# Substitutions in a nanobody against PagP

The target was the lipid A palmitoyltransferase PagP from Pandoraea.

Target sequence: MTSLRIAFALASLTPLVAHANDAPGVISTWTGAIADEFREIATEGASELYVPLHTHHLRFAYTSEKIAQYNENPWGLGYGRVLSDGKNGSRMLYAMAFKDSHNDWSPMAGYGRIWNVANAGPVRFGLGYTVFLMSRSDTLGGVPFPAALPLAEAGLGRAAVATAYVPGGKGNGNVLFIFGRYTFGKPG

Starting nanobody, numbered sequentially along the chain: EVQLVESGGGVVQPGGSLRLSCAASGFTLSDYRMYWYRQAAGIERELIATIGSNGYIKYVDSVKGRFTISRDNSENTMYLQMNSLRAEDTGLYYCARERDVTSGLFYWGQGTLVTVSS

Predicted starting complex, target first:
């Protein structure tokens, strides 16, 4: 479903591959901030691994019987590049895929931002968001669809446990996707 | 121990030039993405320029074409050449290095003051 050529679709939005070779600070005005942002993260960022840990259906929105019908322990893996925003936060480009209990792959790729909003000693707490494209076999016949979700995390050094919240009503949404993040190497 | 020491600040008239230096010790400067920030009175620090370990350079719009970031690996020193200075460039200038990419924590220098006044 997801093409590796889609990951290189930065050129389809800004088809000036040679722009990256220009003298620093001379030309970037027409390529758009999005292309420059993605290029910076991809070239300067550190590699990061994402591991789905749990999918938690909020108990105020679901009955115990309905929750028993869901797989709250997904299998999957993700990879991304993460780069500091130069202040108290970070930015990431990522791809992830997981299997539900029906062995259907749900691939996704996106952009995320998290800002550190509090610390308790060496532990950092962050809030942010992600915007992404996801493909699900039960949605639009597998056609990728866009989404945006809020994020929260608690981290220590190179590791963090993060969650994305899917808002909703009774029996629909109000789900926490919980995943681990681990950062390798140094930037650049 | 990681240390960063800025120098080269001073008083200059509008349109003038200054060259700031950031001497690094305790690490090899060229192995890391390095940053210049400035802080005007009563305002949070503002990122103004970066240079990556692979040489990728980025400026904020307000300084593009006027400021040039560079480094000298033999001296383990980063520079900021500031030309066509304006009153709004007045502030305390810092260099910085990330501690960890995901932590949002940085090593900071003490800062060097740049004053642009007629």

Everything said here about binding was inferred from computed structures, and neither structures nor outcomes were measured.

## Asn54Lys

Asn54, in the nanobody's CDR2 loop, formed a hydrogen bond with Glu44 on a target helix. Replacing it with lysine improved predicted binding. Lys54 lay against the target's Thr43 and Glu44 and made a backbone hydrogen bond to Glu44. A longer, positive side chain probably suited this acidic patch. The mutant became the reference, the design on which further substitutions were built and judged.

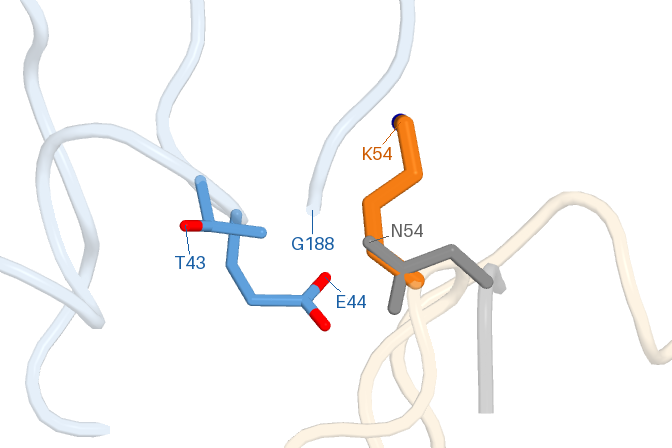
Asn54Lys, with the old side chain in gray, the new one in orange and target residues Thr43, Glu44 and Gly188 in blue. The close-ups each come from a single predicted structure, whose polar contacts are dashed; the description keeps to bonds found in a majority of the models.

## Gly52Ile and Phe106Ile

Gly52 in CDR2 only grazed the target's Glu44, while Phe106 in CDR3 rested on the target's Gly86. Changing both to isoleucine brought a large predicted loss. The nanobody could not be placed reliably, leaving no new contacts to interpret. Crowding at position 52 was plausible, though losing the aromatic ring may also have mattered.

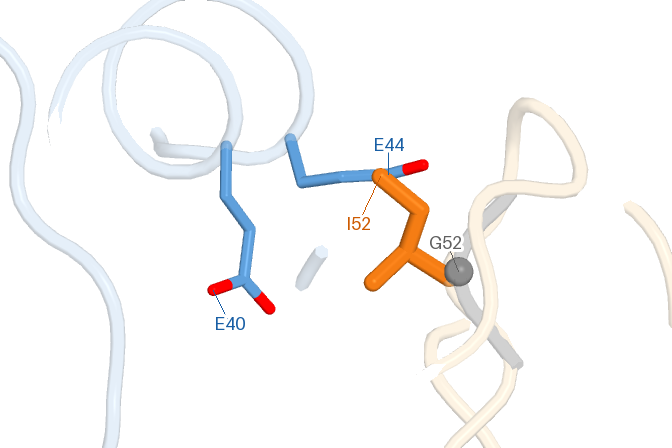
Gly52Ile laid onto the reference pose, near target residues Glu40 and Glu44.

## Tyr35Asn and Thr102Asp

Tyr35 in CDR1 sat against the target's Gly86, and Thr102 in CDR3 touched the target's Thr183 and hydrogen-bonded to its Gly157 backbone. This mutant came out behind in the prediction. Asp102 formed a salt bridge with target Arg158, but Asn35 found no stable partner, the pose shifted, and the nanobody's Tyr37 lost its bond to Gly86. Those losses may have outweighed the new charge pair.

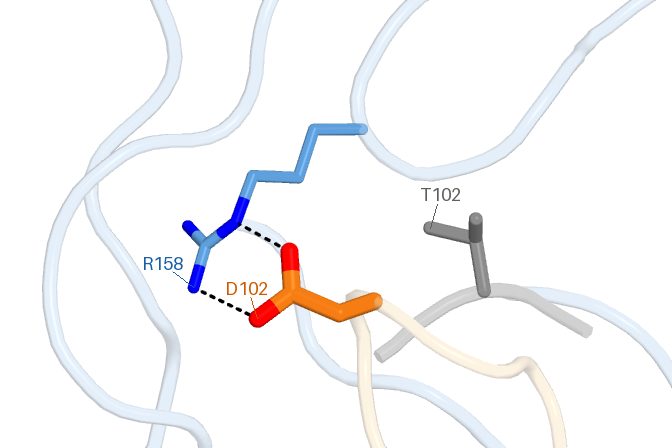
Thr102Asp near target Arg158, with the old binder laid onto the new pose.

## Gly52Ser and Tyr56His

In CDR2, Gly52 lay just within reach of target Glu44, and Tyr56 covered the target's Arg39, Glu40 and Glu44. Predicted affinity was much lower after the paired change. Both new residues hydrogen-bonded to Glu44, but histidine covered less of the helix, and the nanobody's Arg33 let go of target Leu83 and Ser84. Either added bulk at 52 or the smaller ring at 56 could have been responsible.

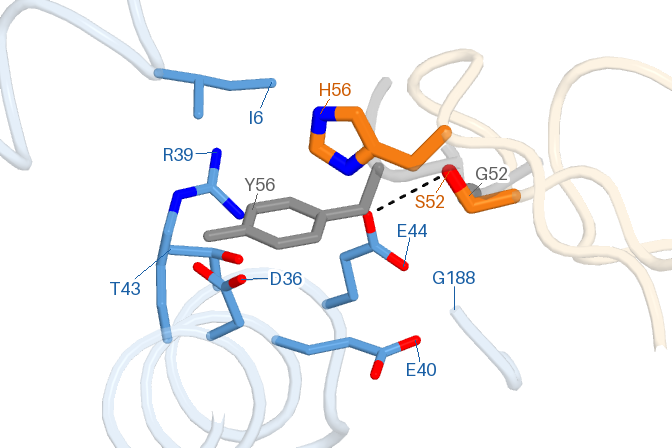
Gly52Ser and Tyr56His with target residues including Arg39, Glu40 and Glu44.

## Gly55Ser

Gly55 in CDR2 used its backbone to hydrogen-bond with target Glu44. With serine there, predicted binding was essentially unchanged. The same bond persisted, suggesting that the small side chain neither helped nor interfered. The reference kept glycine.

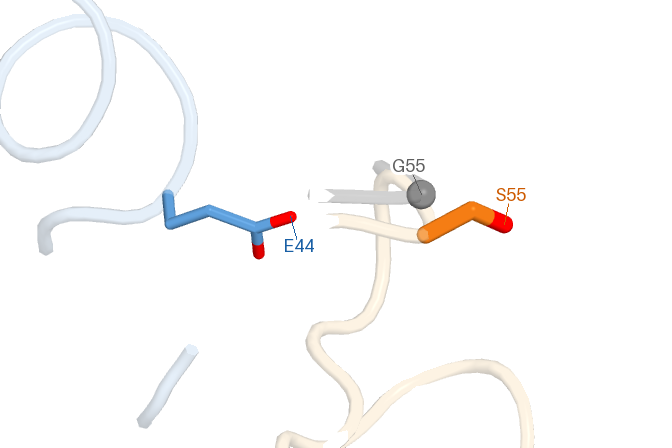
Gly55Ser beside target Glu44.

## Arg33Gln and Thr102Asn

Arg33 in CDR1 made a salt bridge with the target's Glu40 and contacted its Leu83, Ser84 and Gly188, but also sat near its positive Arg91. Thr102 in CDR3 met target Gly157 and Thr183. Together, the substitutions gave a predicted gain and were carried into the reference.

Gln33 kept the hydrogen bond to the Ser84 backbone, while Asn102 bonded to Thr183 and, through its backbone, to target Arg124. The nanobody's Asp100 and Val101 also settled against target Arg158. Relief of charge repulsion and a better seated CDR3 were both plausible reasons, but neither substitution was tested alone.

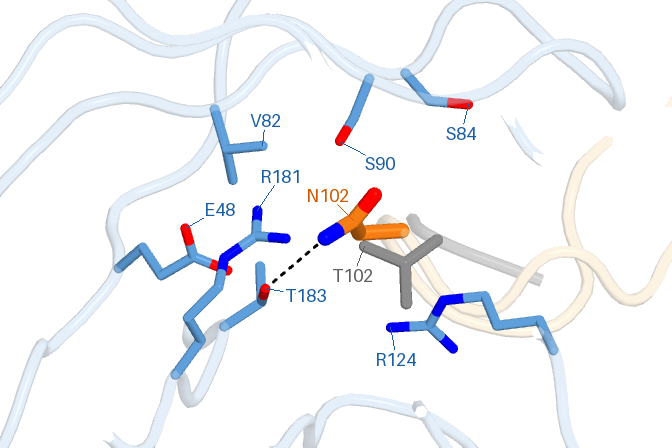
Thr102Asn with target residues including Arg124, Arg181 and Thr183.

## Gln33Ala and Lys54Arg

Gln33 in CDR1 held the backbone of target Ser84, and Lys54 in CDR2 lay against target Thr43, Glu44 and Gly188. Predicted binding was reduced in this mutant. Ala33 made no lasting contact, and the nanobody's Glu98 also lost its bond to Ser84. Arg54 kept the backbone bond to Glu44 but approached target Arg81. A looser hold on Ser84, charge repulsion, or both could explain the result.

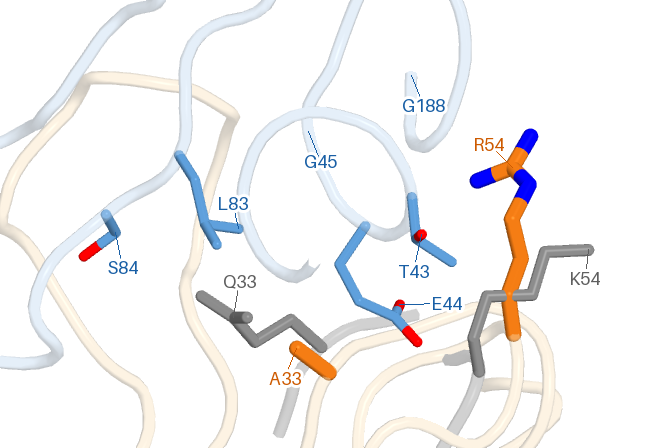
Gln33Ala and Lys54Arg with target residues including Thr43, Glu44 and Ser84.

## Ser53Ala

Ser53 in CDR2 made a backbone hydrogen bond to target Glu44. Alanine came out about level in the prediction and was not kept. It preserved that bond and touched target Gly188, while the nanobody's Asn102 lost its bond to target Thr183. The serine hydroxyl appeared dispensable in this setting.

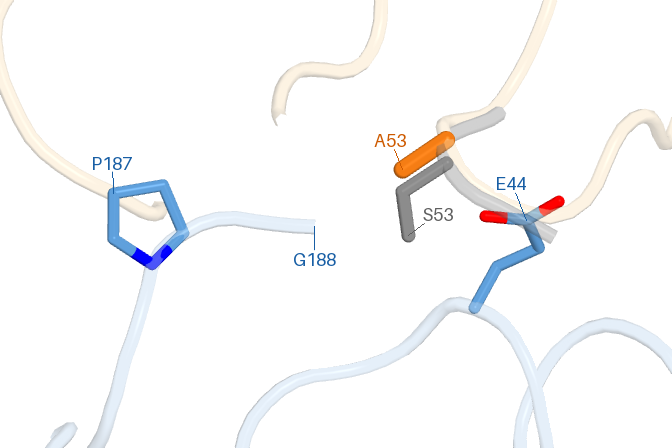
Ser53Ala near target residues Glu44, Pro187 and Gly188.

## Tyr32Arg and Tyr56Trp

Tyr32 in CDR1 brushed target Lys186, and Tyr56 in CDR2 rested on target Glu40 and Glu44. Replacing them lowered predicted affinity. Arg32 hydrogen-bonded to the backbone of target Pro187 and Gly188, and Trp56 spread further along the helix. However, the nanobody's Tyr37 and Trp108 lost contact with target Lys87, so the local additions may have come at a cost elsewhere.

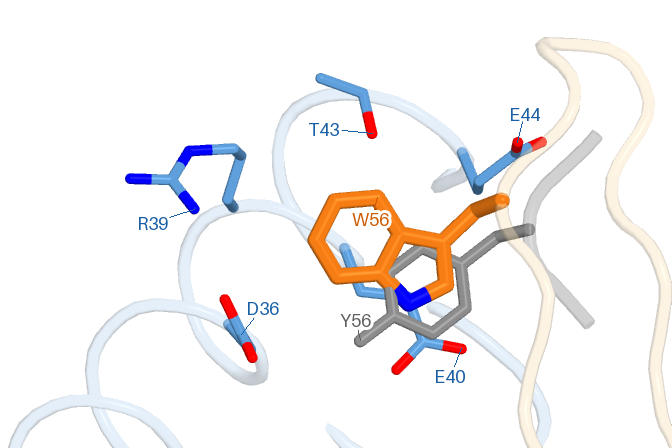
Tyr56Trp with target residues Asp36, Arg39, Glu40, Thr43 and Glu44.

## Gly52Val

Gly52, with its faint contact to target Glu44, was next changed alone. The result was a large predicted loss. Val52 pressed against Glu44, and its CDR2 neighbors Ser53 and Lys54 lost their backbone bonds to that residue. Glycine probably left room for the glutamate to nestle into the loop, which would also fit the earlier isoleucine and serine mutants.

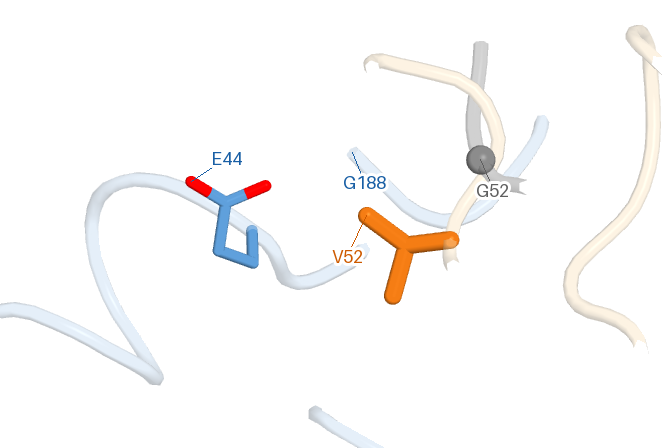
Gly52Val near target residues Glu44 and Gly188.

## Val101Glu and Asn102Glu

In CDR3, Val101 leaned on target Arg158, Thr183 and Pro187, while Asn102 bonded to target Arg124 and Thr183. The double glutamate mutant fell far behind in the prediction. The pose moved, both glutamates merely skimmed the target, and the nanobody's Gln33 lost its bond to target Ser84. Despite the nearby arginines, long charged side chains seemed a poor replacement for close packing.

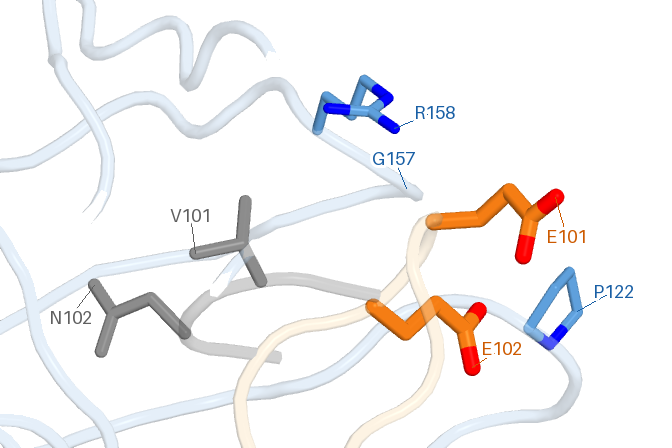
Val101Glu and Asn102Glu near target Pro122, Gly157 and Arg158, with the old binder laid onto the new pose.

## Tyr56Phe

Tyr56 in CDR2 lay across target Glu40 and Glu44, and phenylalanine removed only its hydroxyl. Predicted affinity stayed about the same. Phe56 retained those contacts and also touched target Arg39 and Thr43, suggesting that the ring mattered more than the hydroxyl. Tyrosine remained in the reference.

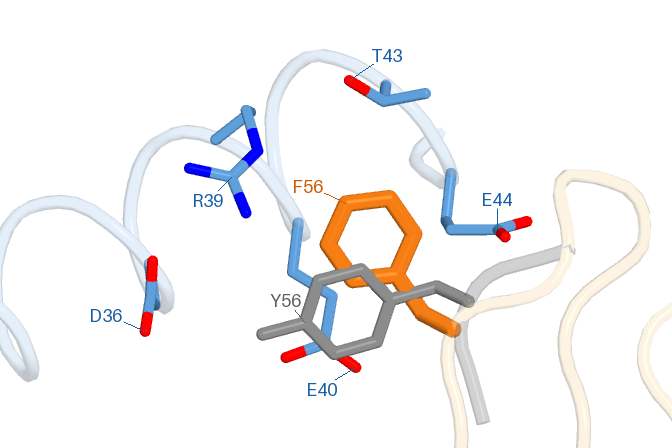
Tyr56Phe beside target residues Asp36, Arg39, Glu40, Thr43 and Glu44.

## Asp100Asn and Phe106Tyr

Within CDR3, Asp100 formed a salt bridge with target Arg158, and Phe106 sat on target Gly86 and Lys87. The pair left predicted binding roughly unchanged and was not carried forward. Asn100 gave up the salt bridge, while Tyr106 added hydrogen bonds to target Ser84 and the Lys87 backbone. The effects may have cancelled, or both may have been small.

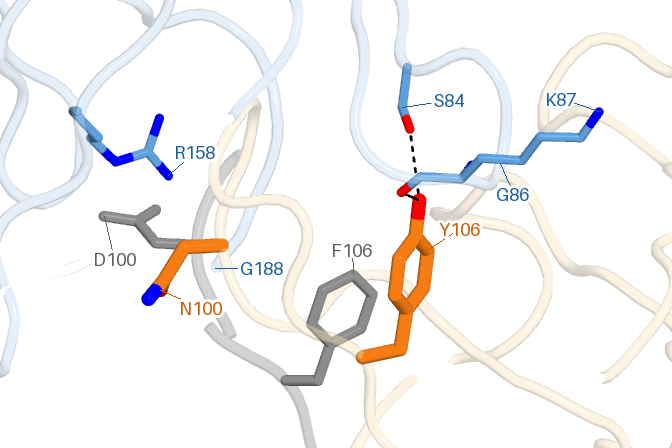
Asp100Asn and Phe106Tyr with target residues including Ser84, Lys87 and Arg158.

## Tyr56Lys and Ser103Thr

Tyr56 in CDR2 covered target Glu40 and Glu44, while Ser103 in CDR3 touched target Gly157 and made a backbone bond to target Arg124. Predicted binding was sharply reduced. Lys56 still met both glutamates but formed no salt bridge, and Thr103 switched its backbone bond to target Asn116. The nanobody's Gln33 and Glu98 both released target Ser84. Losing the ring or disturbing CDR3 could have been the cause.

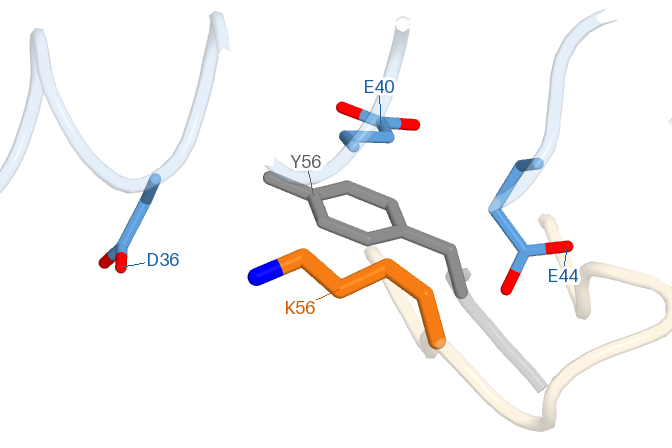
Tyr56Lys near target residues Asp36, Glu40 and Glu44.

## Tyr32Ser and Ser53Tyr

Tyr32 in CDR1 had only a glancing contact with target Lys186, and Ser53 in CDR2 bonded through its backbone to target Glu44. This combination produced a predicted loss. Ser32 hardly reached target Gly188, while Tyr53 kept the backbone bond and leaned on Glu44. The nanobody's Asn102 and Trp108 lost packing elsewhere, but the contacts offered no clear explanation.

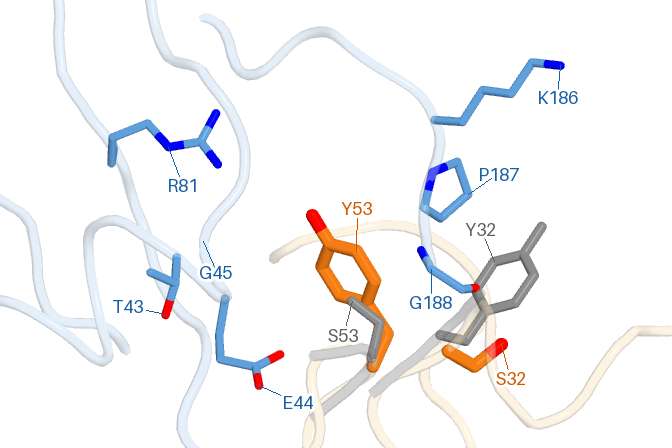
Tyr32Ser and Ser53Tyr with target residues including Glu44, Lys186 and Gly188.

## Tyr32Leu and Gly104His

Tyr32 in CDR1 scarcely met target Lys186, and Gly104 in CDR3 had no consistent partner. This mutant came out ahead in the prediction and became the reference. Leu32 rested on target Gly188, and His104 reached target Asn88 and Gly89. The nanobody's Leu47 also met target Lys87, although its Asn102 lost hydrogen bonds. New packing from underused positions probably helped, but the two substitutions' contributions could not be separated.

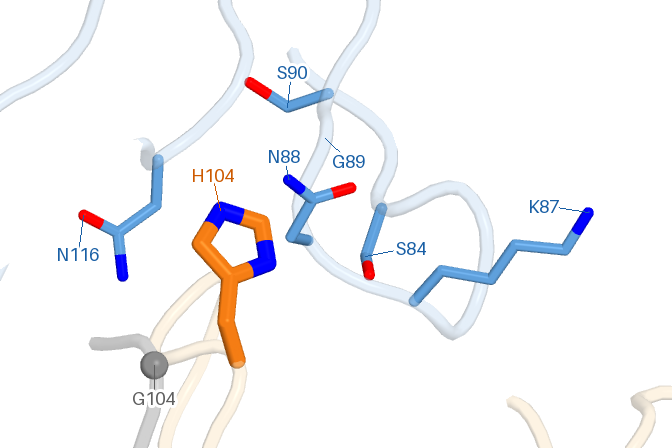
Gly104His with target residues including Lys87, Asn88 and Gly89.

## What the predictions favored

The best design overall carried Tyr32Leu, Arg33Gln, Asn54Lys, Thr102Asn and Gly104His. Its predicted binding was greatly improved over the start, and its interface was modelled with confidence.

Final sequence: EVQLVESGGGVVQPGGSLRLSCAASGFTLSDLQMYWYRQAAGIERELIATIGSKGYIKYVDSVKGRFTISRDNSENTMYLQMNSLRAEDTGLYYCARERDVNSHLFYWGQGTLVTVSS

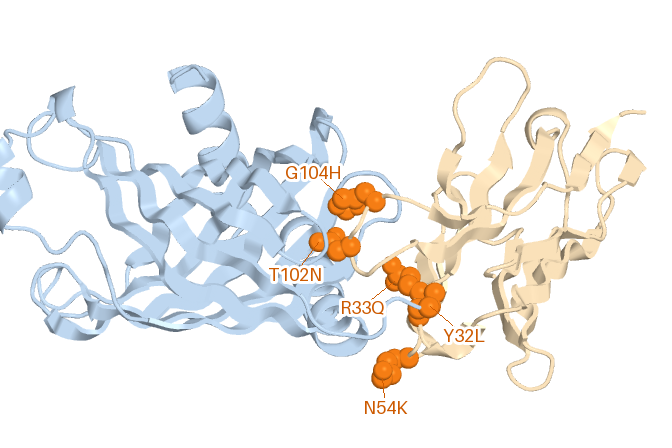
The final complex, with the target in pale blue, the nanobody in pale orange and the side chains that differ from the start as orange spheres.

At the target's acidic helix, the predictions favored a CDR2 that cradled Glu44 with the backbone of nanobody residues 53 to 56. That meant glycine at 52, lysine at 54, and tyrosine or phenylalanine at 56, with small residues tolerated at 53 and 55. Nearby, the nanobody's Lys58 paired with target Glu40.

Along the target's stretch from Ser84 to Gly89, the favored nanobody offered hydrogen bonds from Gln33, Tyr37 and Glu98, and packing from Tyr35, Leu47, His104 and Phe106. Its acidic Asp100 and compact, hydrophobic Val101 met target Arg158, while its Asp31, Leu32 and Arg97 held the target's C-terminal end.

The clearest thing to avoid was a side chain at position 52. Evidence from paired substitutions also argued, less firmly, against acidic residues at 101 and 102 and against histidine, lysine or tryptophan at 56. An added hydrogen bond or salt bridge was no guarantee of a predicted gain, especially when existing backbone bonds and packing were disturbed.